# A Nanobody Against the RelE Toxin, Design by Design

Target, the toxin RelE from Pseudomonadota: MKIQILETAELGIRWMKRYFLSNPQLHSADAFHNYNSAKKLLKEHPYTGEKYESHDEVRELNISKTTFSILYTFKLDTIYIMDIRDQRGNRSADALKKYTTELRKKYDL

Starting binder, a nanobody: QVQLQESGGGLVQAGGSLRLSCAASGRTYAIAAMGWFRQAPGKEREFVAAVDWDDDSTYYADSVKGRFTISRDNAKNTVFLQMNSLKPEDTAVYYCAGSLVGLSLRNPKEYDYWGKGTQVTVSS

Structure prediction before any mutation:
């Protein structure tokens, strides 16, 4: 399957990167490796993530050894990464809600 | 955590070819994409080419399409830039760069590790 990173997810990815790079005591190389490995896992096994809330088409996959997760959906041959969430906080809650609504309408999800 | 070392630069006549190499060492498993940028004196650093390590997708600046080819050797953690049909306007310091998350690969601000650069000079 192919991966498409949506604009809302780009903001989350940059926030996650800044978080790890701004905290030198953390092992950022492992976190980024685990993020990239999680994307590869989704390409081969798109149902691996848990269903997000009651949403039939939206799933969430934890990034190993981090507090971050990948919020995604898939249709046909493409996985749409919608957000990177920090599960400790509410940083992308409003952006996620708006984006999820817009994405579902746009892609008949 | 990642070190990048370019090689293969030098002086070449217009119409000639060069092959640049970029060897990555350290925690290279964290790298999601690699790119080449160049900077001529008095100009801003500009995008040349990139490869996404997840799906091997390649990206090129319009000014180099059809002349330059980016490739990699996963076993050696090495990225190459094959430069053919070189022009005097290709004269620059060429930099290898590595991205941790693989976003917006044409934008130098999205790259986290940089080599020291290698000079390419194309004479007429």
């Amino acid at each position: 399957m192919k991966i498409q990173i949506l604009e809302t997810a780009e903001l989350g990815i940059r926030w996650m990167k800044r978080y790890f790079l701004s905290n030198p005591q953390l092992h950022s190389a492992d976190a980024f490796h685990n993020y990239n490995s999680a994307k590869k896992l989704l390409k081969e096994h798109p149902y691996t993530g848990e269903k997000y809330e009651s949403h039939d088409e939206v799933r969430e996959l934890n990034i190993s050894k981090t507090t971050f997760s990948i919020l995604y959906t898939f249709k046909l041959d493409t996985i749409y990464i919608m957000d990177i969430r920090d599960q400790r906080g509410n940083r992308s809650a409003d952006a996620l809600k708006k984006y999820t609504t817009e994405l579902r309408k746009k892609y008949d999800l | 955590q990642v070190q990048l070392q370019e090689s293969g630069g030098g002086l070449v006549q217009a119409g000639g070819s060069l092959r640049l190499s970029c060897a990555a060492s350290g925690r290279t498993y964290a790298i999601a994409a690699m790119g080449w940028f160049r900077q001529a004196p008095g100009k801003e650093r500009e995008f040349v080419a990139a490869v996404d390590w997840d799906d091997d997708s390649t990206y090129y600046a319009d000014s180099v399409k059809g002349r330059f080819t980016i490739s990699r050797d996963n076993a050696k953690n090495t990225v190459f830039l094959q430069m053919n049909s070189l022009k005097p306007e290709d004269t620059a310091v060429y930099y290898c760069a590595g991205s941790l998350v693989g976003l917006s690969l044409r934008n130098p601000k999205e790259y986290d590790y940089w080599g020291k650069g290698t000079q390419v000079t194309v004479s007429s």

RelE is the toxin half of a bacterial toxin–antitoxin pair. The site is mostly helical and rich in positive charge (R14, K17, K39, K40, K43), with a greasy patch around I5, I13, L21, F32 and Y35. Structures and binding verdicts alike are computed predictions; nothing here was measured at the bench.

Binder residues are numbered straight along the chain. In the starting design, CDR1 places R27, Y29 and A30 against the target's A29, and Y29 also reaches D30 and H33. In CDR2, D54 forms a salt bridge with K43. In CDR3, L100, V101 and L103 cover the greasy patch, while E110 pairs with R14 and D112 with K17.

## 1. D54K/L100V/E110Q

What happens when CDR2's D54 becomes lysine while, in CDR3, L100 is trimmed to valine and E110 loses its charge as glutamine?

The design is predicted to weaken binding greatly, and the starting design stays the best so far. D54 had paired with the target's K43, E110 with R14, and L100 had covered L21 and F32. The model no longer settles on a trustworthy pose. A likely factor is charge, since K54 would bring a positive group toward a lysine-rich surface, but the three substitutions can't be separated.

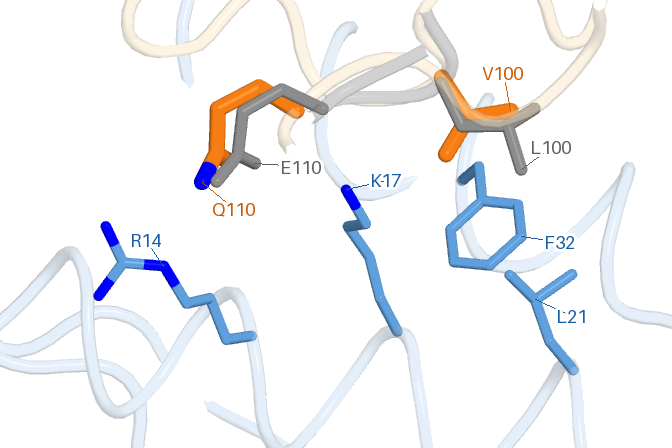
Close-up of L100V and E110Q near the target's R14, K17, L21 and F32, with the old side chains gray, the new ones orange and the target's residues blue. Here and below, any dashes link polar atoms that lie close in one sampled model; the discussion ignores those that don't recur across predictions.

## 2. Y29Q/L100T

Can CDR1's Y29 become glutamine, and CDR3's L100 threonine, without cost?

Binding is predicted to stay about level, so the best design so far is unchanged. Q29 still touches the target's A29 and H33 and keeps the hydrogen bond to D30, though the backbone bond to H33 goes. T100 gives up L21 but keeps F32 and its backbone bond to N36. Probably enough contact survives at both positions to hold the balance.

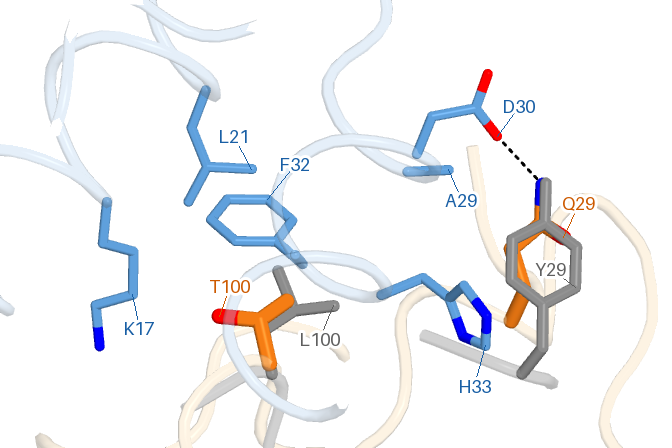
Close-up of Y29Q and L100T with the target's K17, L21, A29, D30, F32 and H33.

## 3. A32M/D54L/L100I

What if three positions turn to other greasy side chains: A32 to methionine in CDR1, D54 to leucine in CDR2 and L100 to isoleucine in CDR3?

This design is predicted to weaken binding, so it is set aside. M32 gains contact with the target's N36, and L54 spreads over K39, K40 and K43 but gives up the salt bridge to K43. I100 still covers L21 and F32 without the backbone bond to N36. The unchanged V101 also loses F32 and Y35, which may explain much of the drop.

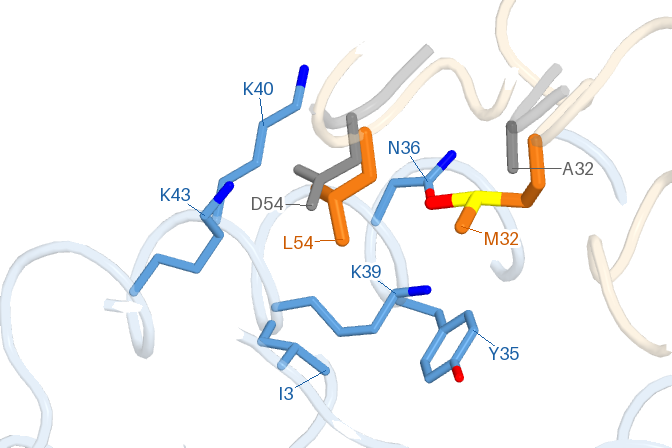
Close-up of D54L and A32M with the target's I3, Y35, N36, K39, K40 and K43.

## 4. W53F/S104G

Do W53 in CDR2 and S104 in CDR3 matter, if one becomes phenylalanine and the other glycine?

Hardly, it seems: binding is predicted to hold about steady, and the best design so far stays in place. W53 had no lasting contact with the target, and neither does F53. S104 had only grazed the target's R14, and G104 doesn't reach it. Little was there to lose at either position.

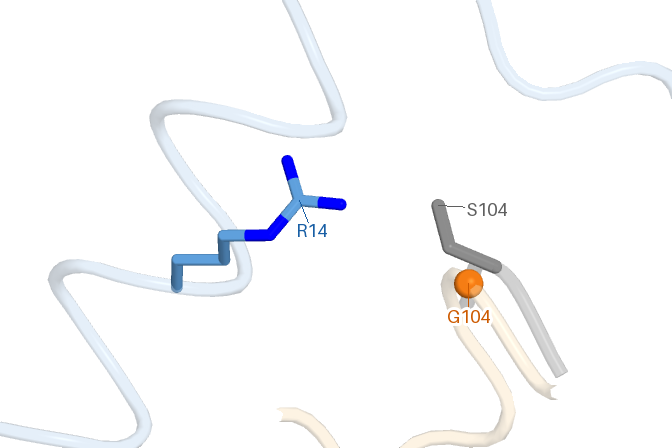
Close-up of S104G with the target's R14.

## 5. R27Y/A30T/D54R

How does the design fare with tyrosine at R27 and threonine at A30, both in CDR1, and arginine at D54 in CDR2?

It is predicted to weaken binding by a wide margin and isn't kept. R27 and A30 had both rested against the target's A29, and D54 had bridged to K43. With all three changed, no reliable pose emerges. R54 puts positive charge where the target is already positive, a plausible part of the trouble, though the CDR1 substitutions may share the blame.

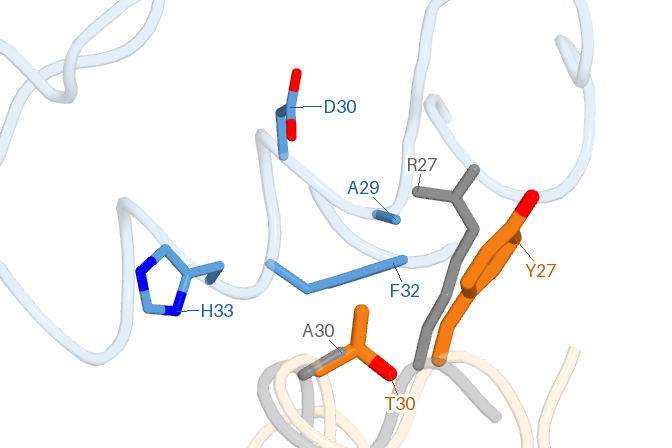
Close-up of A30T and R27Y with the target's A29, D30, F32 and H33.

## 6. L103W/D112F

Could larger aromatic side chains serve CDR3 better, with tryptophan at L103 and phenylalanine at D112?

The answer is a predicted weakening of binding, and the best design so far stands. L103 had nestled among the target's I5, E10, I13 and R14. W103 instead meets M16, K17 and F32, in a different overall pose. F112 has no steady contact, so D112's salt bridge to K17 is gone. Tryptophan may simply be too bulky for leucine's old place.

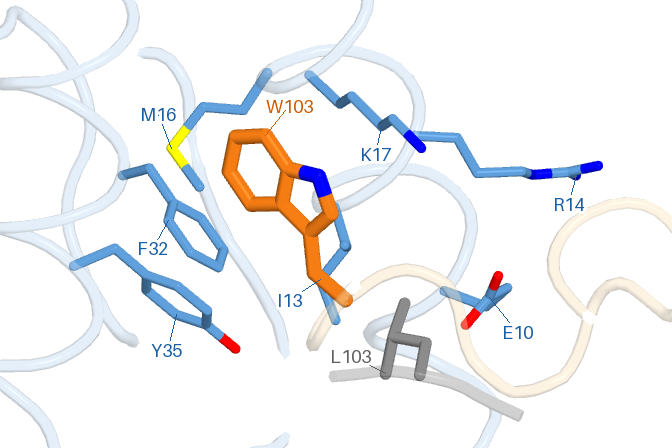
Close-up of L103W with the target's E10, I13, R14, M16, K17, F32 and Y35.

## 7. D54R/S104G/D112L

What follows from arginine at D54 in CDR2, together with glycine at S104 and leucine at D112 in CDR3?

Binding is predicted to weaken severely, so nothing carries forward. Two acids that had paired with the target's lysines, D54 with K43 and D112 with K17, are replaced, and the predicted pose can't be trusted. Losing both charge pairs is a reasonable suspect. S104G looks less so, having been harmless beside W53F.

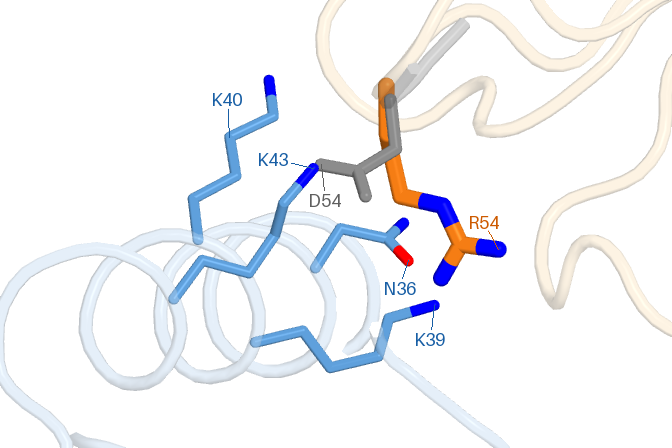
Close-up of D54R, laid onto the earlier design's pose, with the target's N36, K39, K40 and K43.

## 8. W53F/D54I

What does CDR2 gain or lose when W53 becomes phenylalanine and D54 isoleucine?

It gains: this design is predicted to strengthen binding and becomes the best so far. I54 gives up the salt bridge to the target's K43 but lies across N36, K39 and K40, and F53 grazes K40. V101 adds a backbone hydrogen bond to K39. I54 may profit from the carbon-rich stretches of the lysine side chains. W53F was neutral beside S104G, which hints that I54 matters more, without proving it.

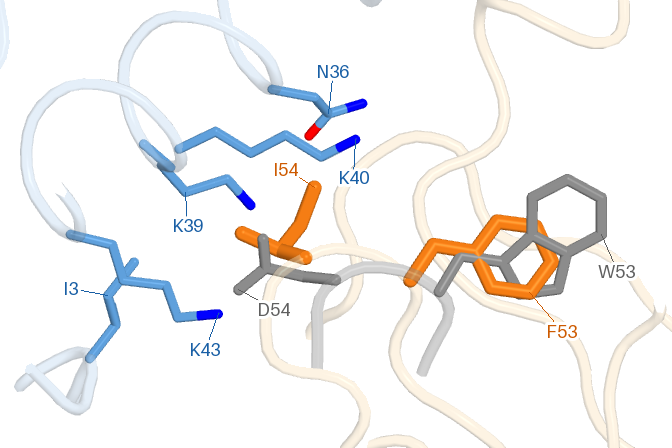
Close-up of D54I and W53F with the target's I3, N36, K39, K40 and K43.

## 9. T28A/I54S

Starting now from F53 and I54, what if CDR1's T28 becomes alanine and I54 becomes serine?

No real change in binding is predicted, and I54 stays in the best design so far. Position 28 has no steady contact before or after. S54, small and polar, only skims the target's K40 and K43, where I54 had covered N36, K39 and K40. The contacts alone would suggest a loss, so they don't explain this result.

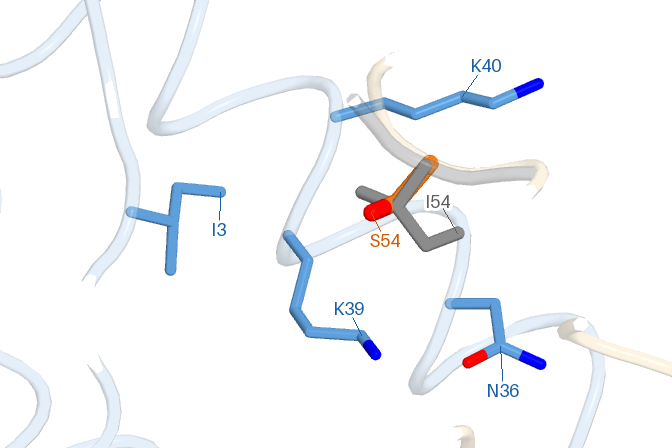
Close-up of I54S with the target's I3, N36, K39 and K40.

## 10. I54M/L100G/L103F

Can CDR2 take methionine at I54 while CDR3 takes glycine at L100 and phenylalanine at L103?

Binding is predicted to weaken sharply, and the design is dropped. M54 keeps only the target's N36, and G100 keeps no steady contact. F103 leaves I5, I13 and R14 for F32 and Y35 as the pose shifts. E110 finds a salt bridge to K17, but V101 loses I13. Glycine's missing side chain probably contributes, though the three effects are tangled.

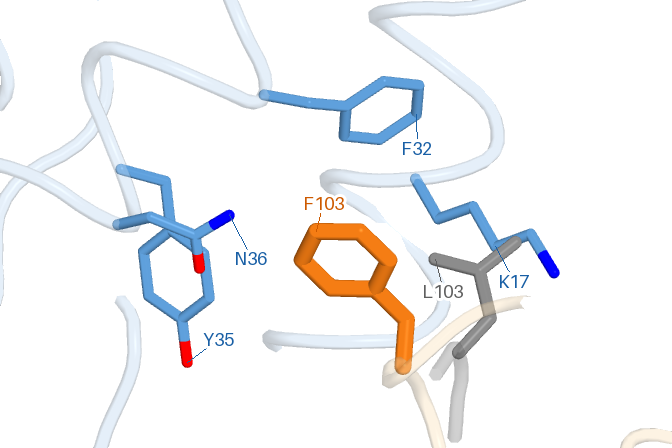
Close-up of L103F, the old binder laid onto the new pose, with the target's K17, F32, Y35 and N36.

## 11. T28A/I31L/E110D

What do three conservative substitutions do: alanine at T28 and leucine at I31 in CDR1, and aspartate at E110 in CDR3?

Together they are predicted to strengthen binding, and all three join the best design so far. A28 makes no steady contact, L31 merely brushes the target's N36 as I31 did, and D110 keeps the salt bridge to R14. The visible gain is at an unchanged residue: the binder's R27 now touches the target's H27 and hydrogen-bonds to it. Why isn't clear from the contacts, and no single substitution can take the credit.

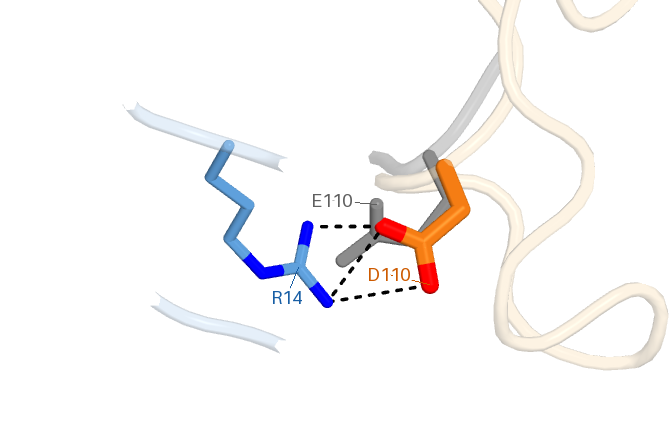
Close-up of E110D with the target's R14.

## 12. A32G/R106S

Is anything lost by cutting A32 in CDR1 to glycine and R106 in CDR3 to serine?

Apparently not: predicted binding stays much the same, and the best design so far keeps A32 and R106. Position 32 grazes the target's N36 either way, and position 106 has no steady contact with either residue. Substitutions this far from the main contacts would be expected to matter little.

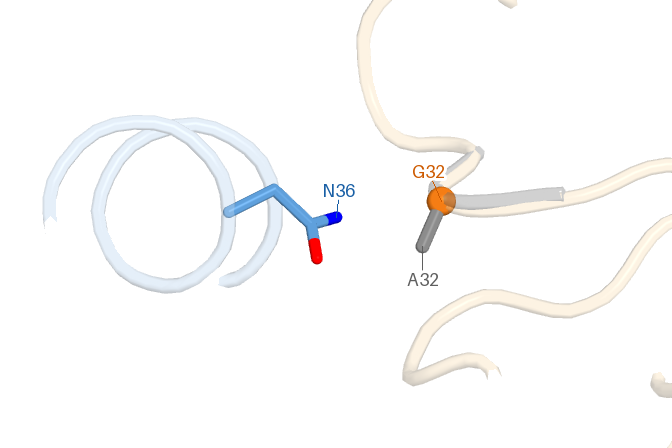
Close-up of A32G with the target's N36.

## 13. A32G/I54D/D110E

What if aspartate returns at position 54 and glutamate at 110, with glycine at A32?

The design is predicted to weaken binding and is not adopted. D54 now forms a salt bridge with the target's K39 and a backbone bond to K43, but I54's cover over N36, K39 and K40 is gone. E110 still pairs with R14. Meanwhile R27 loses H27, and D55 loses K43. The new charge pair seems not to repay these losses; A32G, neutral beside R106S, is a less likely cause.

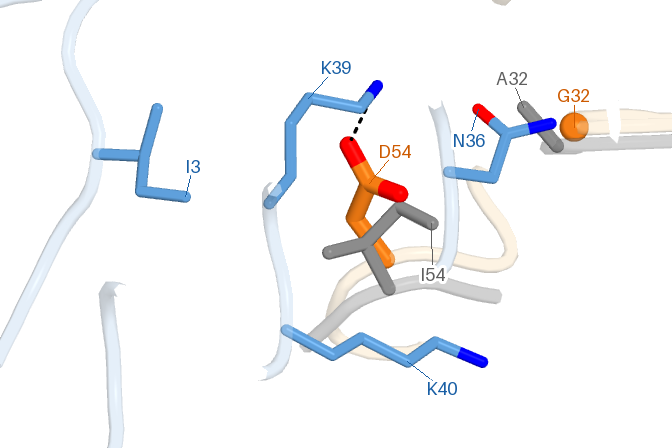
Close-up of I54D and A32G with the target's I3, N36, K39 and K40.

## 14. L31Y/L100V/D112S

How well does the binder tolerate tyrosine at L31 in CDR1, with valine at L100 and serine at D112 in CDR3?

Poorly: binding is predicted to weaken greatly, and the best design so far is untouched. L100 had covered the target's F32, and D112 had bridged to K17; now no dependable pose is found. Serine carries no charge to pair with K17, a likely contributor, but Y31 and V100 can't be excused.

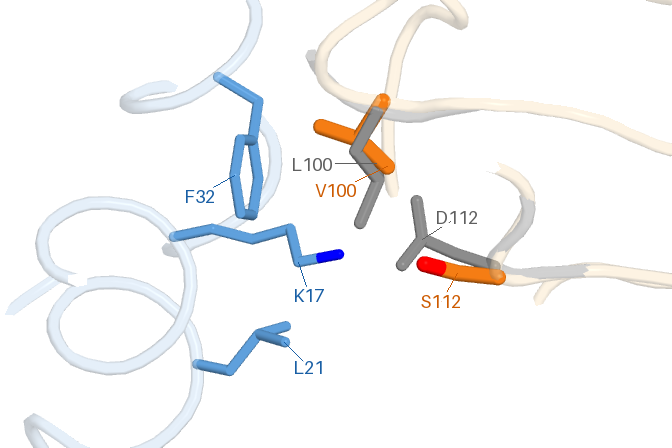
Close-up of L100V and D112S, laid onto the earlier design's pose, with the target's K17, L21 and F32.

## 15. R27K/F53I/L100S

Does it matter if R27 in CDR1 becomes lysine, F53 in CDR2 isoleucine and L100 in CDR3 serine?

It does, with binding predicted to weaken, so R27, F53 and L100 remain. K27 keeps the target's A29 but loses both the contact and the hydrogen bond to H27. I53 no longer grazes K40. S100 holds on to F32 and the backbone bond to N36, though its small polar side chain offers less greasy surface, which may be part of the cost.

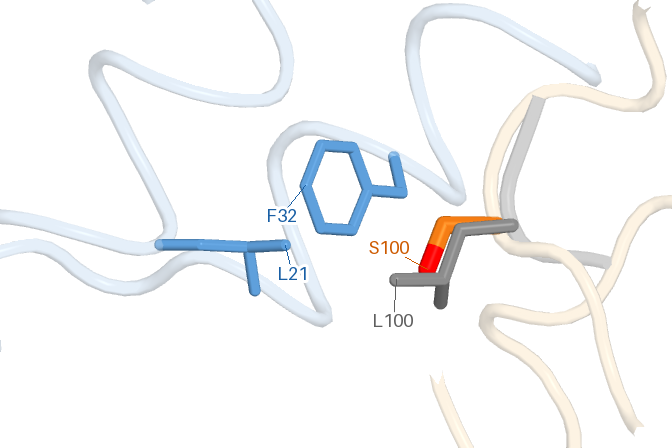
Close-up of L100S with the target's L21 and F32.

## 16. A32E/L103Q

Can an acid at A32 in CDR1 make up for a polar glutamine at L103 in CDR3?

Not by this prediction, which has binding weakened; the design is passed over. E32 does gain a salt bridge to the target's K39 and contact with N36. But Q103 keeps only I13, losing I5 and R14, and R27 lets go of H27. A polar side chain probably suits the greasy spot near I5 and I13 less well than leucine.

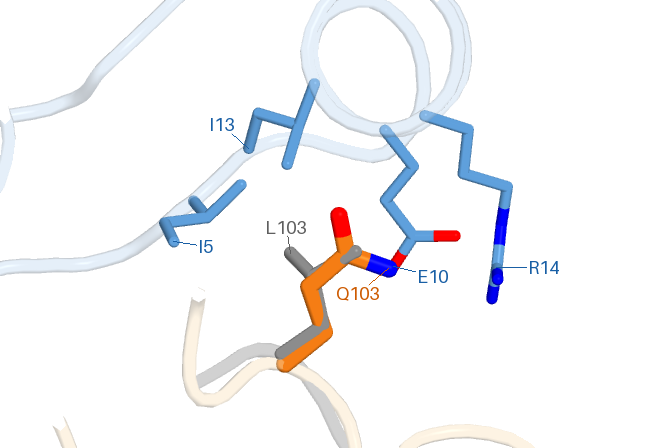
Close-up of L103Q with the target's I5, E10, I13 and R14.

## 17. D55Y/L100G/L103I

What becomes of the interface with tyrosine at D55 in CDR2, and glycine at L100 and isoleucine at L103 in CDR3?

It falls apart in the model: binding is predicted to weaken drastically, and the best design so far stays as it was. D55 had rested against the target's K43, L100 against F32, and L103 against I5, I13 and R14. No credible pose replaces them. Removing the side chain at 100 is a plausible cause, but not an isolated one.

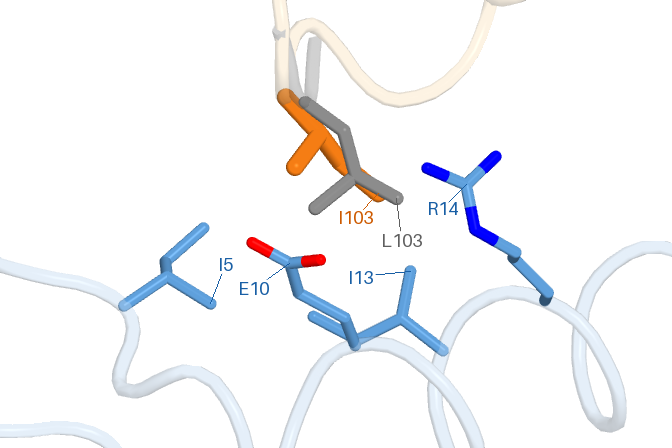
Close-up of L103I, laid onto the earlier design's pose, with the target's I5, E10, I13 and R14.

## The design that stands

The best overall is design 11, which differs from the start by T28A/I31L/W53F/D54I/E110D. It is predicted to bind far more strongly than the starting design, through an interface modelled with confidence.

Final binder: QVQLQESGGGLVQAGGSLRLSCAASGRAYALAAMGWFRQAPGKEREFVAAVDFIDDSTYYADSVKGRFTISRDNAKNTVFLQMNSLKPEDTAVYYCAGSLVGLSLRNPKDYDYWGKGTQVTVSS

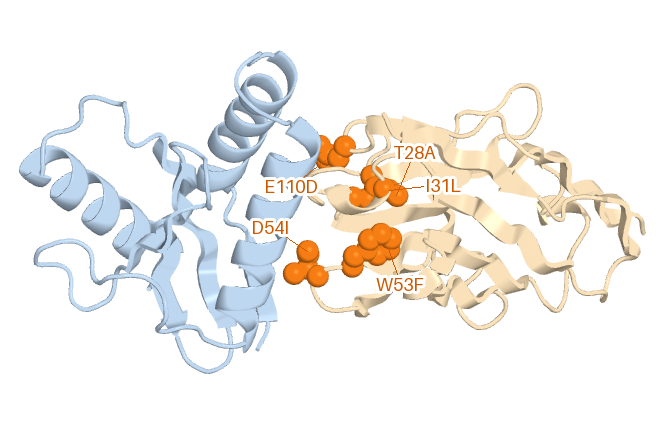
The whole final complex, with the target pale blue, the binder pale orange and the side chains that differ from the start as orange spheres.

## What this target wants from a binder

The predictions favor a greasy CDR3 core flanked by acids. V101, never substituted, touches I13, K17, F32 and Y35. Leucine is the safest choice at 103: tryptophan, phenylalanine, glutamine and isoleucine all appeared in weaker designs, though always in company. Leucine also looks best at 100, where threonine passed beside Y29Q, while designs with valine, isoleucine, serine or glycine all lost ground.

Acids suit positions 110 and 112, facing R14 and K17. Aspartate at 110 arrived with an improvement it can't claim alone, and every design that replaced D112 did worse.

At 54, isoleucine is favored and serine was tolerated, yet leucine and methionine came with losses, so greasiness alone is no guarantee. Lysine or arginine there is best avoided near K39, K40 and K43: all three designs that tried one lost their pose, though each carried other substitutions.

In CDR1, keep R27 for H27 and A29, and an aromatic or polar side chain at 29 to reach D30. Positions 28, 53 and 104 have little contact and look more forgiving, though not in every combination.